Q: What are the two proteins, and how does the starting design sit?

A: The target is the ribonuclease VapC from an Acidobacteriota bacterium: MPHSTTEAAGVRYIESSALVAALLESDSDALKSLRTRGWKVTSALTIAETARAILRARATARLAADDERAAVRALRRFELRCYVVDVTDAVLARVRRPFPVEPIRTLDAVHLATTELLGEPPSLVVMVTRDTRVRENAEALGYAVE

The starting design is a 64-residue minibinder: DIEEYFEERAERFERMLERMIENFLEDGSPDPEDVEEFLESLEEQVDEFRKFMLARYEEFKEEQ

Computed backbone of the complex, before any changes:
Amino acid sequence: MPHSTTEAAGVRYIESSALVAALLESDSDALKSLRTRGWKVTSALTIAETARAILRARATARLAADDERAAVRALRRFELRCYVVDVTDAVLARVRRPFPVEPIRTLDAVHLATTELLGEPPSLVVMVTRDTRVRENAEALGYAVE
Amino acid sequence: DIEEYFEERAERFERMLERMIENFLEDGSPDPEDVEEFLESLEEQVDEFRKFMLARYEEFKEEQ
């Protein structure tokens, strides 16, 4: 899968589904991917989506109060260690045009657009995601996927 | 070409750091633990950027 001739290559874009899997779904591989050193990047949308997922899990009794507090602290730690990119007008303009594998949800398109507009060569980008449609598009755009 | 590449990436990196700092300062009154984690994150970002740029330089050198 993704392989660099150096261990210090590029961008690791953390997509919302991977962060949720790591923090709320006991996905140890996702957690390992989040802890891998590198230039970690995400969207401001990711922080909002994950916060909403925590709220939903608590409200539907899938998460105990202590576990909710732990998840909130983990989200804050992730946010402080990640370059969080705004959802700009340029991102939204790109979202309005098709991606290689349609259909996808608007929120998925935001992640793909944010990654694309970083302007890095695709061989230097790893998208970390658990969403099948995001994965399929990332691969079609030339990104490595974890 | 390589000089333009390095300059462009350095400018982008500086803007990214500026936004991280701005976001942190806008979060209100951070407690000491949050300040320490943020400073560690900045140090990691600088280190990862340095490693990335060195690796790109070595790739250019190997192609010569």
């Amino acid at each position: 899968m993704p392989h660099s001739t150096t261990e210090a290559a590029g961008v690791r874009y953390i997509e919302s589904s991977a962060l949720v899997a790591a923090l709320l779904e006991s996905d140890s591989d996702a957690l390992k991917s989040l802890r891998t050193r590198g230039w970690k990047v995400t969207s401001a949308l990711t922080i909002a989506e994950t916060a909403r997922a925590i709220l939903r899990a608590r409200a539907t009794a899938r998460l105990a109060a202590d576990d909710e507090r732990a998840a909130v602290r983990a989200l804050r730690r992730f946010e402080l260690r990640c370059y969080v990119v705004d959802v700009t007008d340029a991102v939204l303009a790109r979202v309005r045009r098709p991606f290689p594998v349609e259909p996808i949800r608007t929120l998925d398109a935001v992640h793909l657009a944010t990654t694309e507009l970083l302007g890095e060569p695709p061989s230097l980008v790893v998208m970390v995601t658990r969403d099948t449609r995001v994965r399929e598009n990332a691969e079609a755009l030339g990104y490595a996927v974890e | 070409d390589i000089e333009e590449y390095f300059e462009e990436r350095a400018e982008r990196f500086e803007r990214m750091l500026e936004r991280m700092i701005e976001n942190f300062l806008e979060d209100g009154s951070p407690d000491p633990e949050d300040v320490e984690e943020f400073l560690e994150s900045l140090e990691e970002q600088v280190d990862e950027f340095r490693k990335f740029m060195l690796a790109r330089y070595e790739e250019f050198k190997e192609e010569q």

Structures and outcomes here all come from computation, not from an assay. The binder lays two helices against the target. Its Phe13, Met16 and Phe52 cover nonpolar surface including the target's Trp39, Tyr83 and Leu124. Arginines on helix 1 pair with the target's Glu120 and Asp86, and glutamates on helix 2 with its Arg81. This design is the first reference, the one to beat.

Q: Were the binder to carry Glu58Lys, how would it fare?

A: Likely better, so it becomes the reference. Neither side chain at this helix 2 position holds a target contact, so any benefit is presumably indirect. The binder's Ser41 shifts from the target's Arg81 to Leu80, while its Gln45 gains a hydrogen bond to the Leu80 backbone and rests against Arg81.

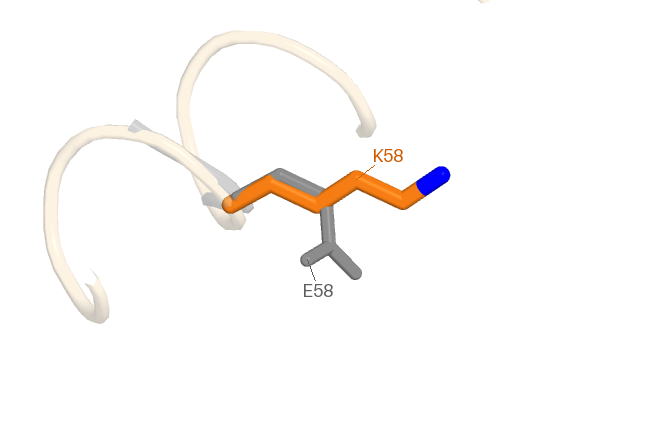
Glu58Lys, with the old binder overlaid on the new pose, the old side chain gray and the new orange; target residues, blue in close-ups, are too distant to appear. These views use one predicted model apiece and draw its polar contacts as dashes; the text goes by what most predictions agree on, which may be fewer bonds.

Q: Can an Arg9Lys variant out-bind the reference?

A: No, it is predicted to fall short. Arg9, on helix 1, forms a salt bridge with the target's Glu120 and hydrogen-bonds to the backbone of Leu118 and Gly119. The variant cannot be placed reliably. Lysine keeps the charge but offers fewer hydrogen bonds, which may matter in this particular design.

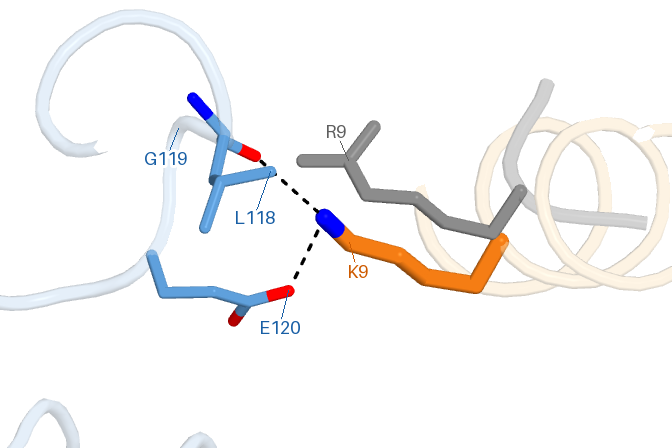
Arg9Lys beside the target's Leu118, Gly119 and Glu120.

Q: What is the verdict on Arg9Lys, Lys51Asp and Glu62Ala together?

A: Looser, by prediction, with no dependable binding arrangement. On helix 2, Asp51 removes a positive charge near the target's Arg37, and Glu62 has no lasting contact to lose. Whatever these two contribute, they do not rescue Arg9Lys.

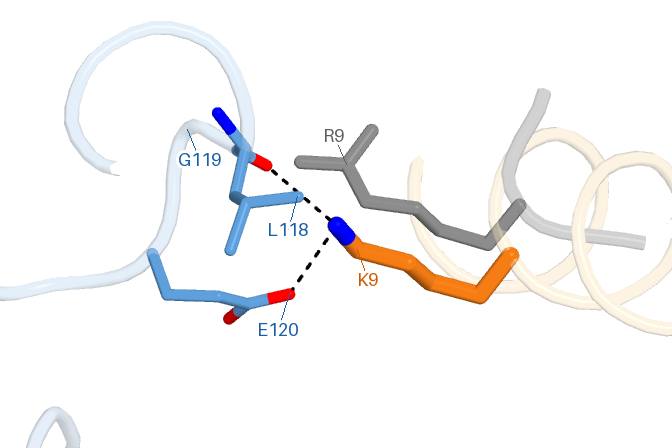
Arg9Lys with the target's Leu118, Gly119 and Glu120.

Q: In which direction does Tyr5Phe push binding?

A: Downward, in the prediction. Tyr5, on helix 1, lies against the target's Glu120 and hydrogen-bonds to it. Phenylalanine keeps the ring without the hydroxyl, and the binder's position becomes uncertain, suggesting that this hydrogen bond helps anchor it.

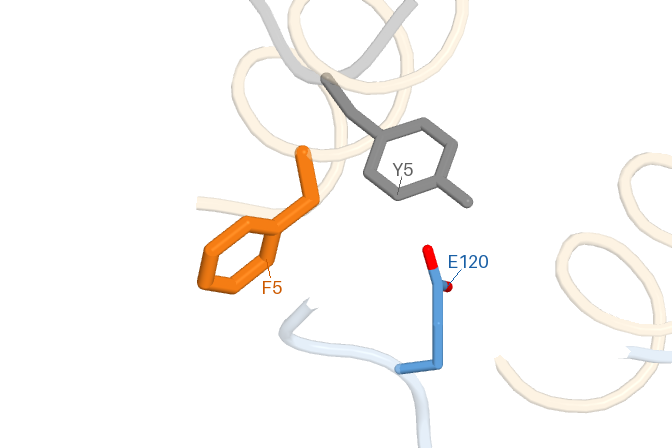
Tyr5Phe next to the target's Glu120.

Q: Is binding lost with Tyr5Glu, Glu48Phe and Phe49Ile?

A: Yes, predicted binding declines, and no clear pose emerges. Glu5 would face the like charge of the target's Glu120. On helix 2, Phe48 cannot keep Glu48's salt bridge to the target's Arg37, and Ile49 removes a ring that sits against Trp39. Any of these could be responsible.

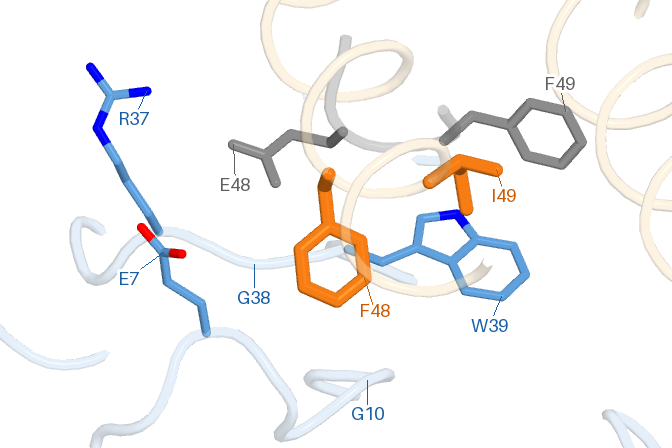
Glu48Phe and Phe49Ile near the target's Arg37, Gly38 and Trp39.

Q: How would a binder with Tyr5Thr, Arg9Lys and Phe49Met fare?

A: Likely far worse, with no trustworthy placement. Two partners of the target's Glu120 change at once, and threonine is probably too short to stand in for tyrosine. Methionine also replaces the ring beside the target's Trp39. The costs cannot be separated.

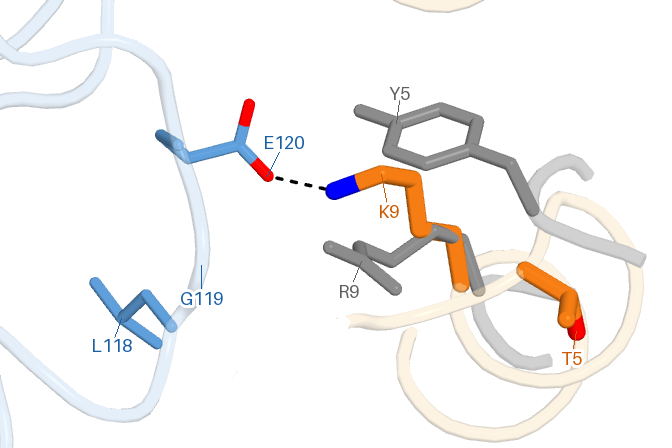
Arg9Lys and Tyr5Thr by the target's Leu118, Gly119 and Glu120.

Q: Can Lys51Arg beat the reference?

A: No, the prediction is a tie, so Lys51 stays. Arginine hydrogen-bonds to the backbone of the target's Glu7 and leans on Arg37, but the like charges remain close. The binder's Gln45 trades its backbone bonds to the target's Leu80 and Cys82 for a bond to Trp39, and Ser41 leaves Leu80. Gains and losses may cancel.

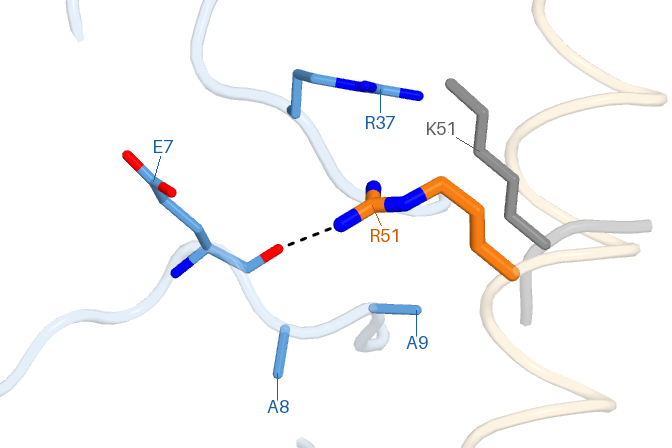
Lys51Arg among the target's Glu7, Ala8, Ala9 and Arg37.

Q: Tighter, looser or the same with Met16His?

A: Much tighter, as modelled, and this is the new reference. Met16, on helix 1, touches only the target's Tyr83. Histidine keeps that contact, adds Val84 and hydrogen-bonds to the Cys82 backbone, although the binder's Arg56 leaves the target's Leu124. A compact polar ring plausibly suits this stretch, where side chains and backbone are both accessible.

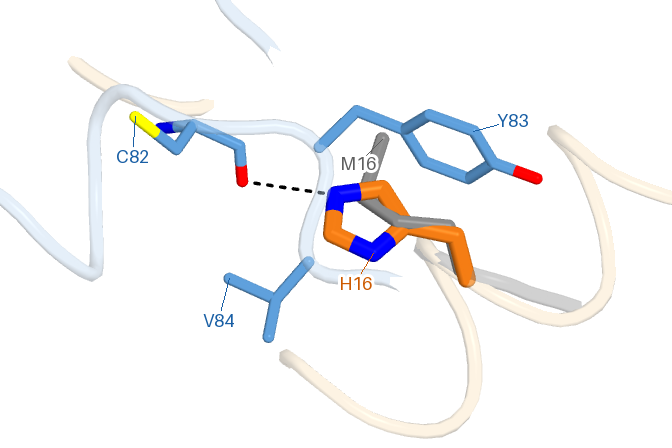
Met16His with the target's Cys82, Tyr83 and Val84.

Q: Which way do Phe49Pro, Lys51Arg and Arg56Lys move binding?

A: Sharply downward, by prediction, leaving the pose unresolved. Proline removes the ring against the target's Trp39 and probably distorts helix 2. The binder also gives up Arg56, which pairs with the target's Glu120 and touches Pro121. Lys51Arg alone ties in the earlier reference, so suspicion falls on the other two.

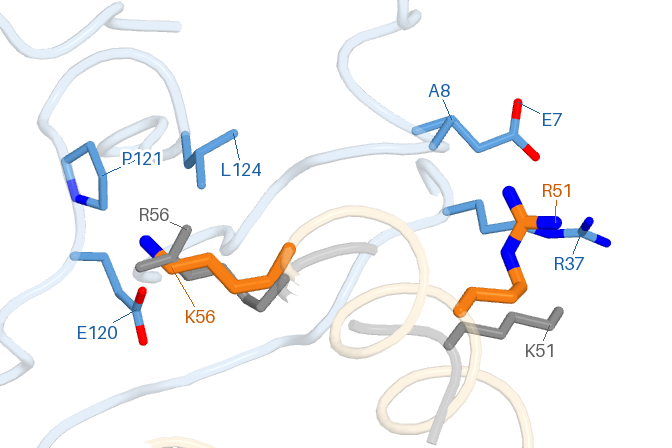
Lys51Arg and Arg56Lys near the target's Arg37, Glu120 and Pro121.

Q: Do Glu44Asn, Phe52Glu and Glu59Trp cost binding?

A: Yes, computed binding falls steeply. All lie on helix 2. Asn44 loses the salt bridge and only grazes the target's Arg81. Phe52 spans the target's Ala9, Gly10, Val11, Trp39, Glu120 and Leu124, whereas Glu52 keeps just Gly10 and Trp39. His16 also loses its hydrogen bond. Trp59 gains contact with the target's Pro121 and Leu124, apparently too little to compensate. Placing a charge on a largely nonpolar patch is a likely, though not isolated, cause.

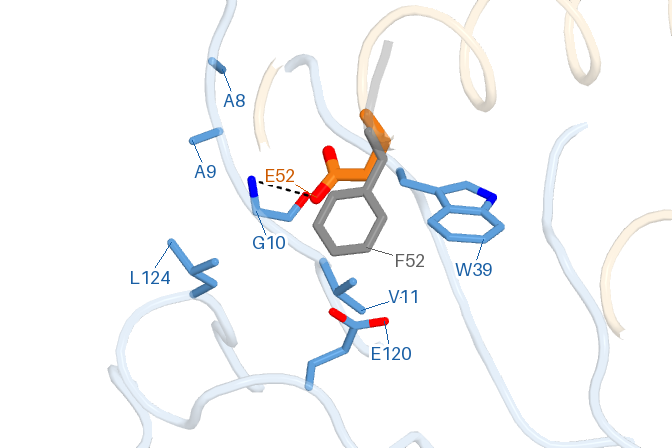
Phe52Glu amid the target's Gly10, Val11, Trp39 and Leu124.

Q: What would happen with Arg9Ala, Arg12Tyr and Glu48Ala?

A: The binder would likely do far worse, and its placement is unclear. Ala9 cannot bridge to the target's Glu120, Tyr12 replaces a helix 1 arginine bonded to the Leu118 backbone, and Ala48 offers little to Gly38 and Trp39. Both helices probably lose grip.

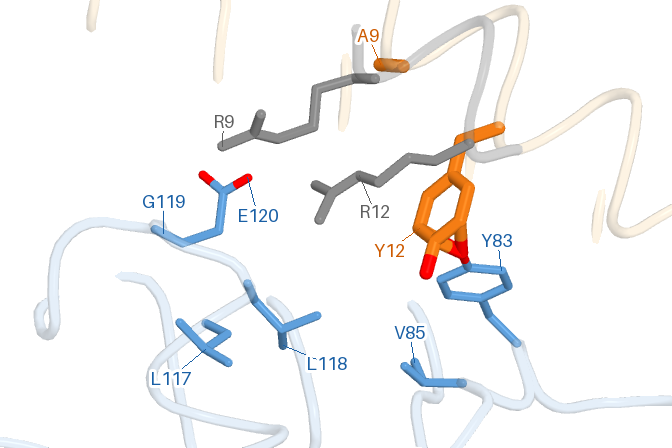
Arg12Tyr and Arg9Ala around the target's Tyr83, Leu118 and Glu120.

Q: Can Val46Ile outdo the reference?

A: No, it is expected to tie and is not kept. Neither residue at this helix 2 position engages the target consistently, so the extra carbon seems to add nothing.

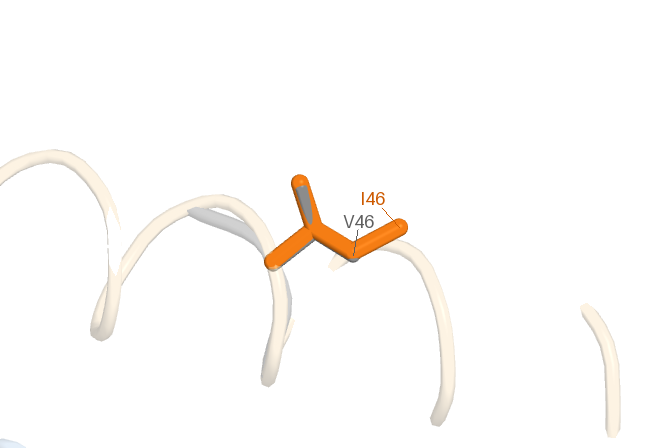
Val46Ile, with no target residue near enough to draw.

Q: What is the verdict on Glu40Asp?

A: About the same predicted binding, so Glu40 stays. The mutation shortens a helix 2 side chain while keeping its charge, and neither version has a persistent target partner here.

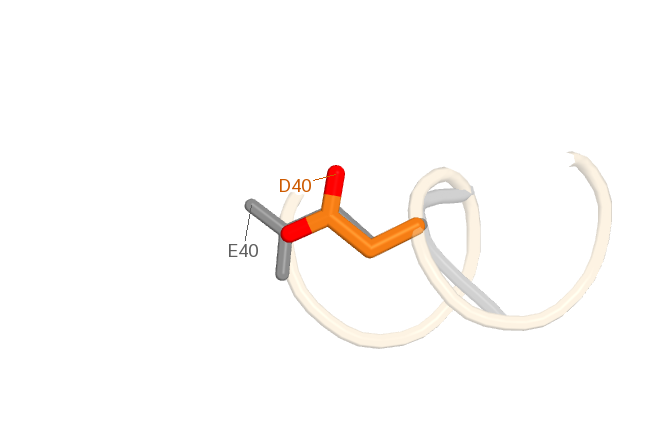
Glu40Asp, with no target residue close enough to show.

Q: Where do Arg19Leu, Gln45Met and Glu59Met take binding?

A: Downward, according to the prediction. On helix 1, Leu19 gives up Arg19's salt bridge to the target's Asp86 and its hydrogen bond to the Val84 backbone. Met45 stays against the target's Arg81 and Cys82 and adds Trp39, but loses Gln45's backbone bonds to Leu80 and Cys82. Met59 reaches the target's Pro121 and Leu124. Together, the new nonpolar contacts seem not to repay the lost polar ones.

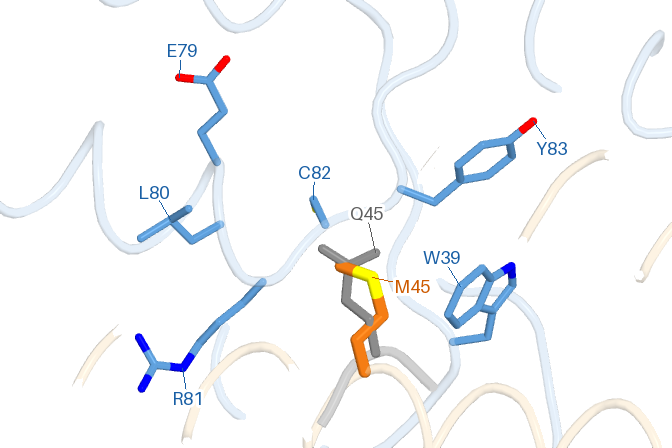
Gln45Met near the target's Trp39, Leu80, Arg81 and Cys82.

Q: Is binding lost with Leu25Ile, Ser41Gly and Ala55Ile?

A: No, a gain is predicted, and all three enter the reference. Ile25, on helix 1, stays clear of the target, like the leucine. On helix 2, Ile55 reaches the target's Ala8, Ala9 and Leu124, where alanine has no firm contact. Gly41 only brushes the target's Leu80 and Arg81, while the binder's Glu37 and Glu40 gain salt bridges to Arg81 and its Arg12 bonds to Tyr83. Filling a nonpolar gap and making room for Arg81 could both help, but neither is tried alone.

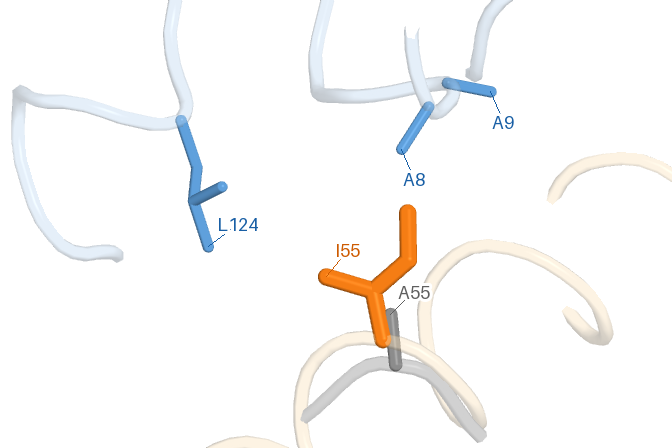
Ala55Ile with the target's Ala8, Ala9 and Leu124.

Q: How would Arg9Lys fare in this reference?

A: Likely on par, and Arg9 stays. Lysine keeps the salt bridge to the target's Glu120 and the Leu118 backbone bond, but misses Gly119. The binder's Arg12 and Phe13 lose contacts, while its Glu48 gains a bond to the target's Gly38. The improved interface may now absorb a mutation that the earlier design cannot.

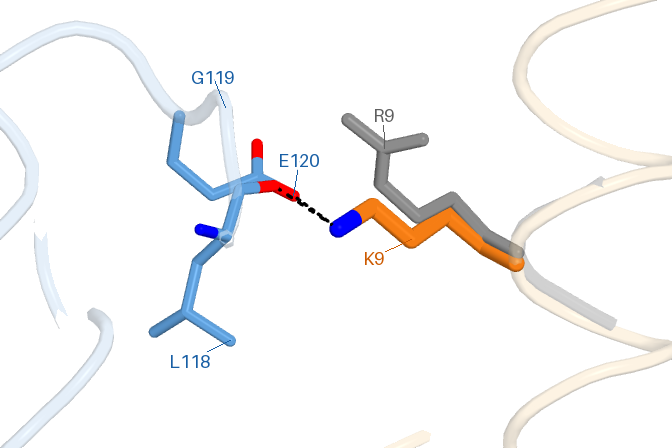
Arg9Lys alongside the target's Leu118, Gly119 and Glu120.

Q: Which design comes out best?

A: The one carrying Met16His, Leu25Ile, Ser41Gly, Ala55Ile and Glu58Lys, predicted to bind far better than the start, with a confidently modelled interface.

Its sequence is: DIEEYFEERAERFERHLERMIENFIEDGSPDPEDVEEFLEGLEEQVDEFRKFMLIRYKEFKEEQ

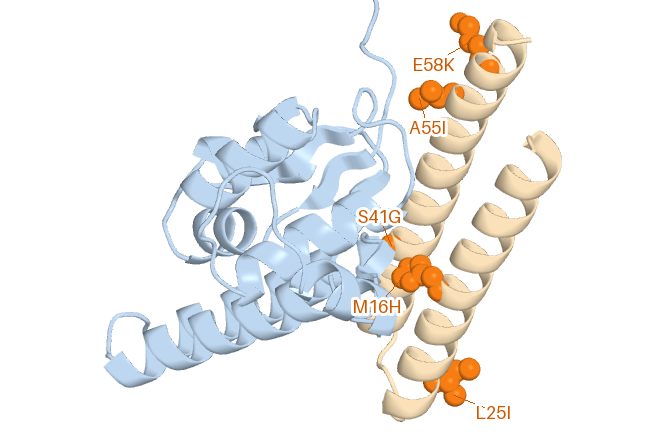
The final complex, with the target pale blue, the binder pale orange and the mutated side chains as orange spheres.

Q: What does this target want from a binder?

A: The predictions favor hydrogen-bond donors and positive charge around the target's Leu118 to Glu120, supplied by Tyr5, Arg9, Arg12 and Arg56. They favor histidine over methionine at binder position 16, against the target's Tyr83 and Val84, although its Cys82 bond does not persist in the final model. The best design sets aromatic Phe13, Phe49 and Phe52 on the target's Trp39, and nonpolar Ile55 by Ala8, Ala9 and Leu124. Its acidic Glu37, Glu40 and Glu44 meet the target's Arg81, and Gln45 bonds to the backbone nearby.

The predictions argue against removing Tyr5's hydroxyl and, in a weaker interface, against lysine at position 9. Less certainly, since these mutations come in groups, they disfavor a charge at 52, losing the ring at 49, proline within helix 2, and nonpolar replacements for Arg19 and Gln45.